# Reading a Binding Site, One Mutation at a Time

Start with a methionine. It sits in a loop on the target, a greasy, flexible side chain between a proline and a glycine, and much of this talk turns on what a binder puts against it. The target is a polyketide cyclase from an unclassified Rhizobacter; the binder is a nanobody. No measured affinities stand behind anything said here: structures and outcomes alike are computed predictions.

Target sequence: MLQDVRIVTTSIAVPWQVVYEFARQPSLLPQWASGLAAGIVEEDGRWFGDSPMGRVQIEMAPDNPYGVLDHDVTLPDGTVFSNPMRAVANGDGCELSFTVFRADGVDSAQFEKDCAHVAGDLQALKRLMESRAHR

Starting nanobody: QVQLQESGGGLVQAGGSLRLSCAASGRTSSIVGMGWFRQAPGKEREFVAAIAWSDGYTNYADSVKGRFTISRDNAKNTVYLQMNSLKPEDTAVYYCAAYRPGPLGYWIDYWGQGTQVTVSS

Residues are counted straight along each chain, so nanobody numbers won't match the usual antibody schemes.

That methionine is M53 of the target. Around it lies an apolar surface: P52, V56, L75, P76, F81 and F98. Beside that runs a polar helix carrying Q110, K113, D114 and H117. The starting binder covers both. Its Y57, Y99 and Y106 rest on the M53 side, P103 reaches F81 and F98, and R100 pairs with D114. Each round below mutates the parent, meaning the best design so far.

## 1. V32T and Y106R

V32 is in CDR1, Y106 in CDR3. Benchmarked against the parent, the V32T, Y106R variant is predicted to rank lower for binding. In the parent, Y106 lies on the target's M53, L75 and P76; R106 leaves them for H117, and the whole pose shifts. T32 grazes M53 much as V32 did. A likely reason is that a charged arginine suits this apolar patch poorly. The parent stays.

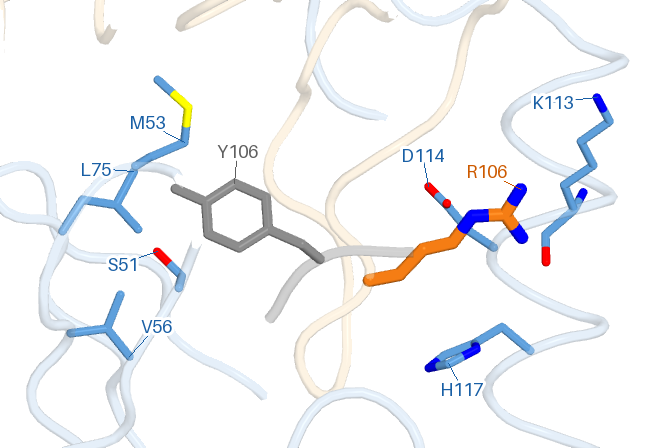
Close-up of Y106R, old side chain gray and new one orange, with target residues including M53, L75 and H117 in blue. The close-ups each come from a single predicted structure, whose polar contacts are dashed; some don't hold up in repeat predictions, and the text doesn't count them.

## 2. R100Q and I108D

Both positions are in CDR3. What R100Q with I108D does, basically, is reduce predicted binding, and by a large margin. R100 had a salt bridge with the target's D114 and contact with Q110; Q100 holds nothing steadily. D108, like I108, only skims H117. The pose shifts too, and the binder's A52 and Y57 come away from M53. Losing the positive charge opposite D114 may contribute, but the two mutations aren't separated. The parent stays.

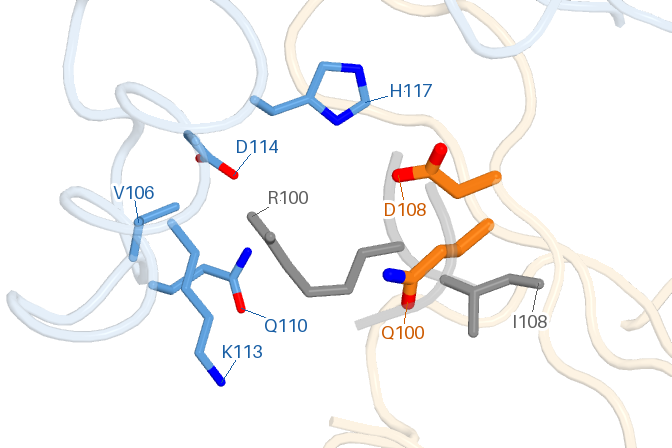
Close-up of R100Q and I108D, with target residues including Q110, D114 and H117.

## 3. S30T, Y99F and G102Q

One mutation is in CDR1, two in CDR3. Per the model, binding after S30T, Y99F and G102Q, relative to the parent, moves neither up nor down. T30 keeps the hydrogen bond to the target's Q110 and adds contact with V106. F99 still covers P52 and M53, so the aromatic ring probably matters more there than the hydroxyl. Q102 gains H117, while A52, Y57 and N59 each lose a contact in the loop. The parent is not replaced.

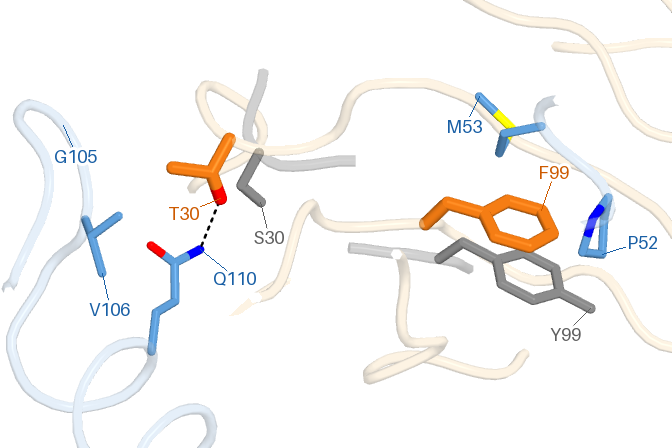
Close-up of Y99F and S30T, with target residues including P52, M53 and Q110.

## 4. R27N, N59L and I108L

These fall in CDR1, CDR2 and CDR3. Benchmarked against the parent, the R27N, N59L, I108L variant is predicted to rank about equally for binding. R27 had a salt bridge with the target's D107 and a hydrogen bond to the backbone of G105; N27 just brushes D107. L59 stays on P52 as N59 did, and L108 makes no lasting contact. The lost salt bridge carries no visible net cost, perhaps because it sits at the edge. The parent stays.

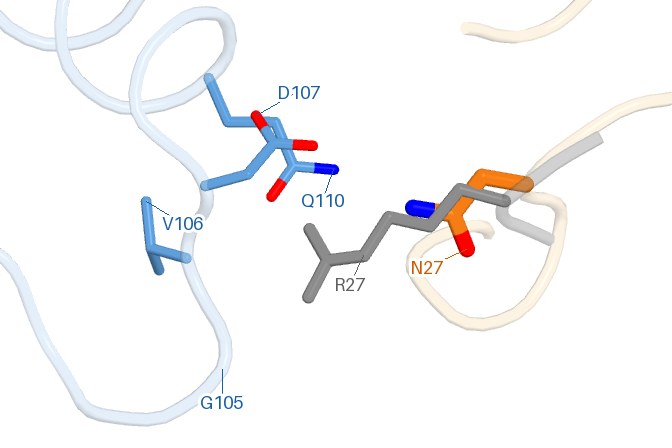
Close-up of R27N, with target residues including G105 and D107.

## 5. R100S and G105S

Both are in CDR3. What R100S with G105S does, basically, is leave predicted binding about where it was. S100 gives up the salt bridge with D114 and hardly meets Q110. Meanwhile S105, where glycine made only passing contact, settles on the target's G35 and L36 and hydrogen-bonds to the backbone of G35. One gain may offset the other loss, but nothing here tests that. So losing R100's charge is not always costly. The parent stays.

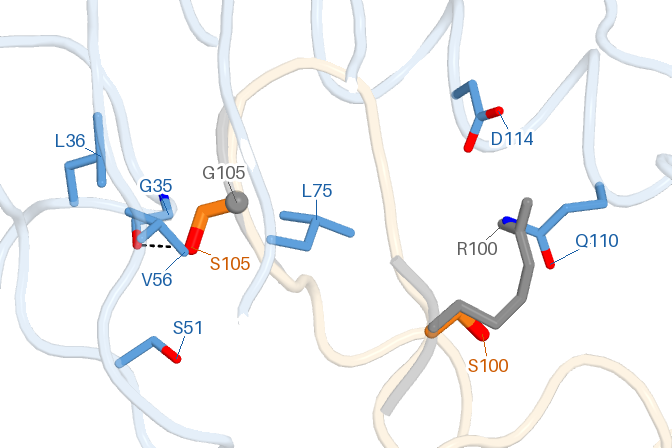
Close-up of G105S and R100S, with target residues including G35, L36, Q110 and D114.

## 6. G33R, P101S and Y106R

G33 is in CDR1; the others are in CDR3. Per the model, binding after G33R, P101S and Y106R, relative to the parent, moves sharply downward. The parent's G33 lies near M53, P101 rests on F81, and Y106 covers M53, L75 and P76. For the variant, the model can't settle on a placement, so there are no new contacts to read. Two added positive charges near apolar M53 are a plausible problem. The parent stays.

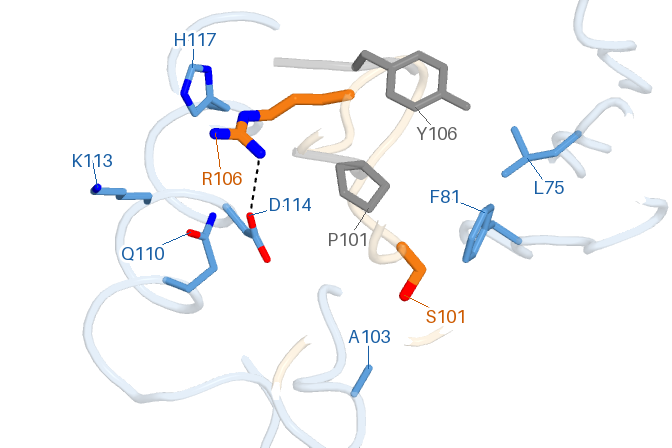
Close-up of Y106R and P101S, with target residues including L75, F81 and H117.

## 7. S30G and N59Q

S30 is in CDR1, N59 in CDR2. Benchmarked against the parent, the S30G, N59Q variant is predicted to rank about equally for binding. G30 has no side chain to keep the hydrogen bond to Q110. Q59 stays on P52 and adds a hydrogen bond to the backbone of the target's S51. A polar contact lost and another gained may roughly balance. The parent stays.

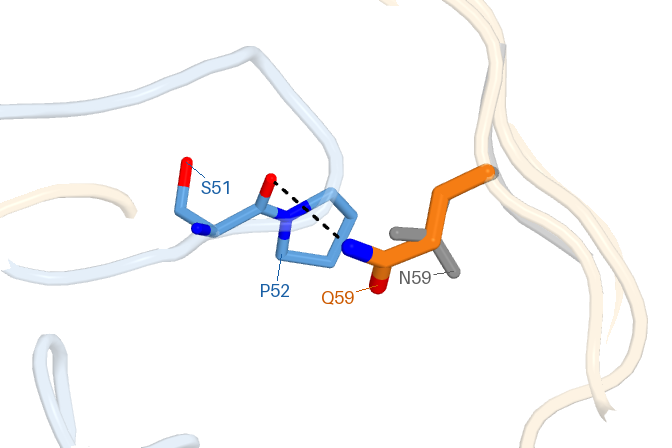
Close-up of N59Q, with target residues S51 and P52.

## 8. S54R and Y99W

S54 is in CDR2, Y99 in CDR3. What S54R with Y99W does, basically, is boost predicted binding. S54 touched nothing steadily; R54 now lies along the target's P76 and D77. W99 keeps Y99's place on P52 and M53. Y106 picks up V56, though Y57 loses its hold on P52, M53 and G54. An arginine near acidic D77 and a broader aromatic surface on M53 both make chemical sense, but their shares can't be divided. This variant becomes the parent, so R54 and W99 carry forward.

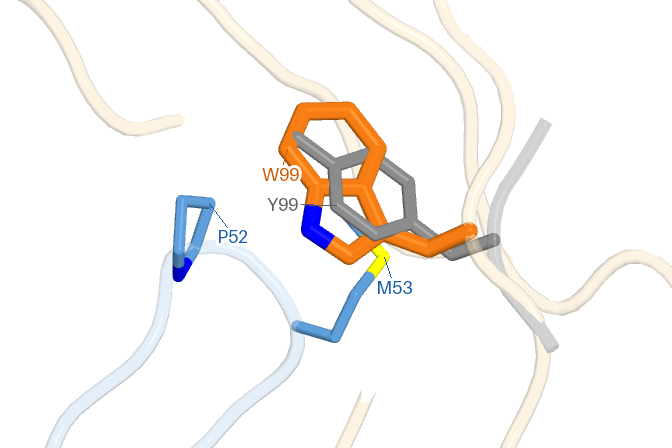
Close-up of Y99W, with target residues P52 and M53.

## 9. A52G, G102I and Y106I

A52 is in CDR2, the other two in CDR3. Per the model, binding after A52G, G102I and Y106I, relative to the new parent, moves far downward. G52 loses A52's firm contact with M53. I106 keeps V56 and L75 but drops M53 and P76. I102 gains H117, yet P103 lets go of F81 and N83. Isoleucine is apolar but not aromatic, so it may cover too little here. The parent stays.

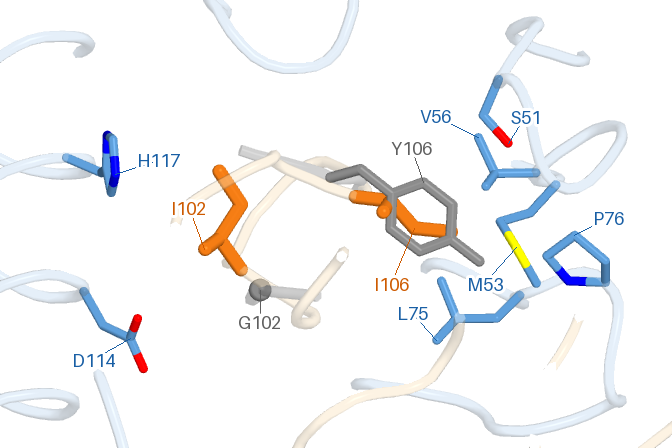
Close-up of Y106I and G102I, with target residues including M53, V56, L75 and H117.

## 10. R54N, R100T and D109M

R54 is in CDR2; R100 and D109 are in CDR3. Benchmarked against the parent, the R54N, R100T, D109M variant is predicted to rank lower for binding. N54 loses P76 and D77. T100 loses the salt bridge with D114 and barely reaches Q110. M109 stays on K113 but gives up D109's hydrogen bond to H117. Shedding three charged side chains beside charged and polar target residues is a reasonable suspect. The parent stays.

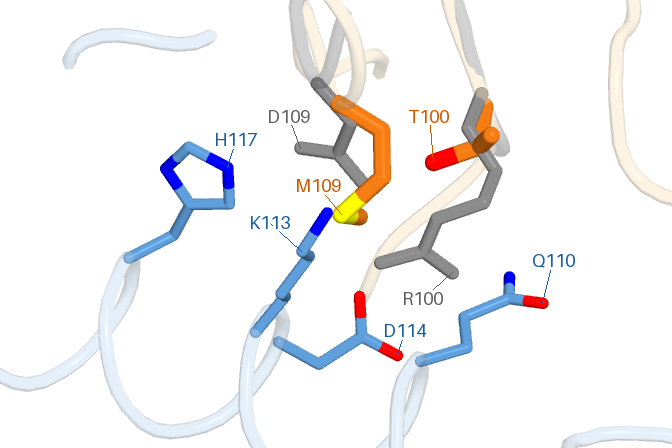
Close-up of D109M and R100T, with target residues Q110, K113, D114 and H117.

## 11. G105L, W107F and D109F

All three are in CDR3. What G105L, W107F and D109F do together, basically, is reduce predicted binding. L105 fills in against the target's L36, I58 and V73. But F107 leaves D114 and H117 for S51 and L75, and F109 swaps K113 and H117 for P52. The pose shifts, so new apolar contact apparently doesn't repay the lost grip on the helix. The parent stays.

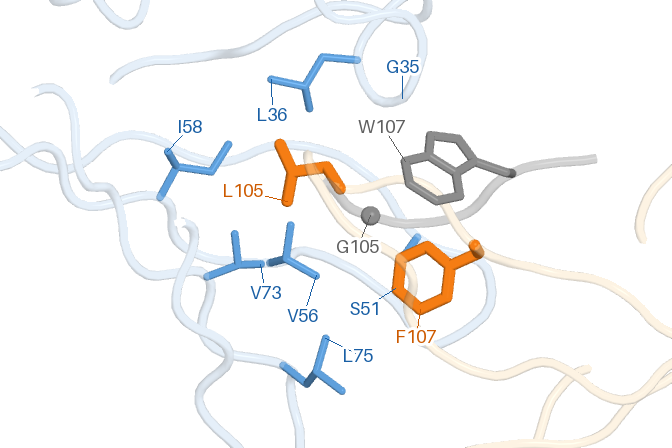
Close-up of G105L and W107F, with target residues including L36, I58, V73 and L75.

## 12. G33P, R100Y and D109E

G33 is in CDR1, the others in CDR3. Per the model, binding after G33P, R100Y and D109E, relative to the parent, moves strongly downward. In the parent, R100 engages Q110 and D114, and D109 engages K113 and H117. The variant gets no dependable placement, so contacts can't explain the drop, and D109E even keeps its charge. The parent stays.

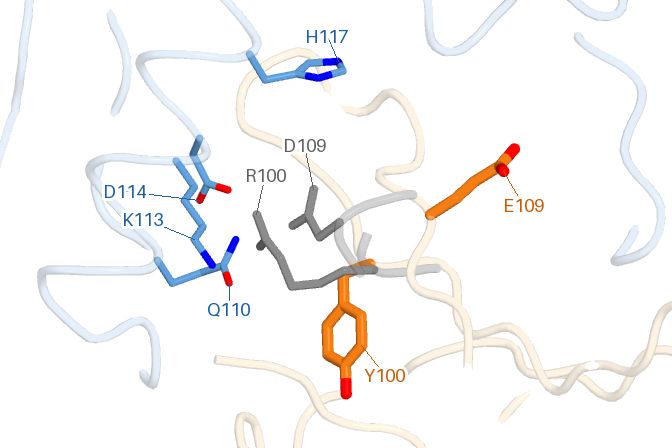
Close-up of R100Y and D109E, with target residues Q110, K113, D114 and H117.

## 13. G102K and P103E

These are neighbors in CDR3. Benchmarked against the parent, the G102K, P103E variant is predicted to rank far lower for binding. P103 rests on the target's F81 and D114, and its backbone hydrogen-bonds to N83; G102 only skims F81. Again the model finds no trustworthy pose. A glutamate facing a phenylalanine and an aspartate is a poor match in both polarity and charge, which may be part of it. The parent stays.

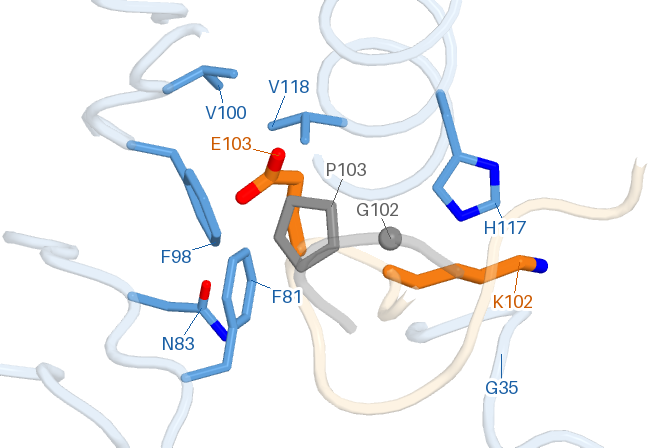
Close-up of P103E and G102K, with target residues including F81, N83, F98 and H117.

## 14. A52L, N59L and R100H

Two mutations are in CDR2, and R100H is in CDR3. What A52L, N59L and R100H do together, basically, is reduce predicted binding. L52 stays on M53 and L59 on P52. H100 still lies on Q110 but loses the salt bridge with D114, while R54 loses P76. Weaker charge pairing at D114 is one likely contributor. The parent stays.

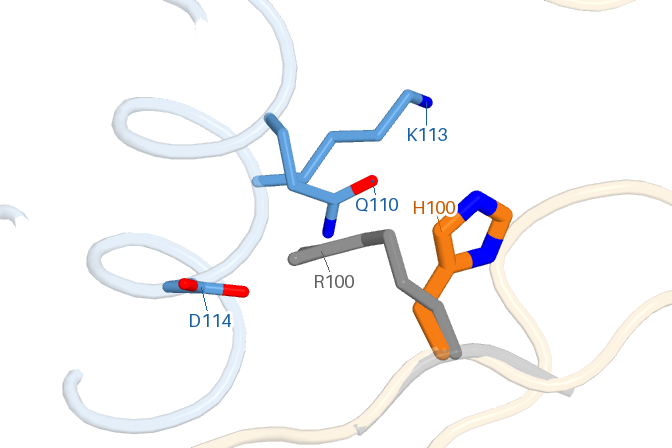
Close-up of R100H, with target residues Q110, K113 and D114.

## 15. S30G, Y57P and Y106F

These sit in CDR1, CDR2 and CDR3. Per the model, binding after S30G, Y57P and Y106F, relative to the parent, moves upward. G30 loses the hydrogen bond to Q110, and P57 has no steady contact where Y57 had only a faint one. F106 keeps M53, V56 and P76, though not L75, and P103 gains F98. Dropping a hydroxyl while keeping the ring plausibly suits this apolar patch, but no round isolates it. This variant becomes the parent.

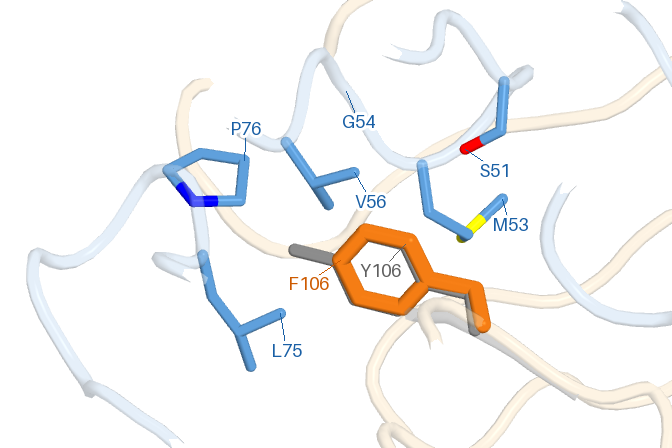
Close-up of Y106F, with target residues including M53, V56, L75 and P76.

## What this target wants

The best design overall is the last one, carrying S30G, S54R, Y57P, Y99W and Y106F.

Final nanobody: QVQLQESGGGLVQAGGSLRLSCAASGRTSGIVGMGWFRQAPGKEREFVAAIAWRDGPTNYADSVKGRFTISRDNAKNTVYLQMNSLKPEDTAVYYCAAWRPGPLGFWIDYWGQGTQVTVSS

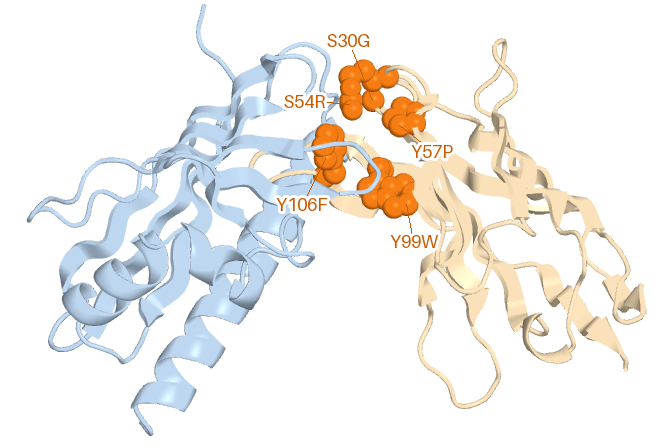
The whole final complex, target pale blue and binder pale orange, with the side chains that differ from the start as orange spheres.

The predictions favor aromatic side chains at binder positions 99 and 106, against the target's M53 and its apolar neighbors. At 106, arginine and isoleucine appear only in losing sets, while phenylalanine appears in a winning one. At 99, tryptophan arrives with a gain and phenylalanine holds level.

Next to that patch, keep P103 on F81 and F98, and avoid a negative charge there. A small alanine at 52 is the safe choice against M53, since glycine and leucine both come in losing sets. G33 is best left alone: arginine and proline there each coincide with a lost pose.

Along the helix, the predictions favor arginine at 100, facing D114 and Q110. Most sets that replace it lose, though serine, paired with G105S, holds level. W107 and D109 look worth keeping near D114, K113 and H117, because every set that changes them falls. Arginine at 54, by P76 and D77, looks helpful too.

Positions 27, 30 and 59 seem more forgiving. Since most mutations came in groups, these are leanings to test, not rules.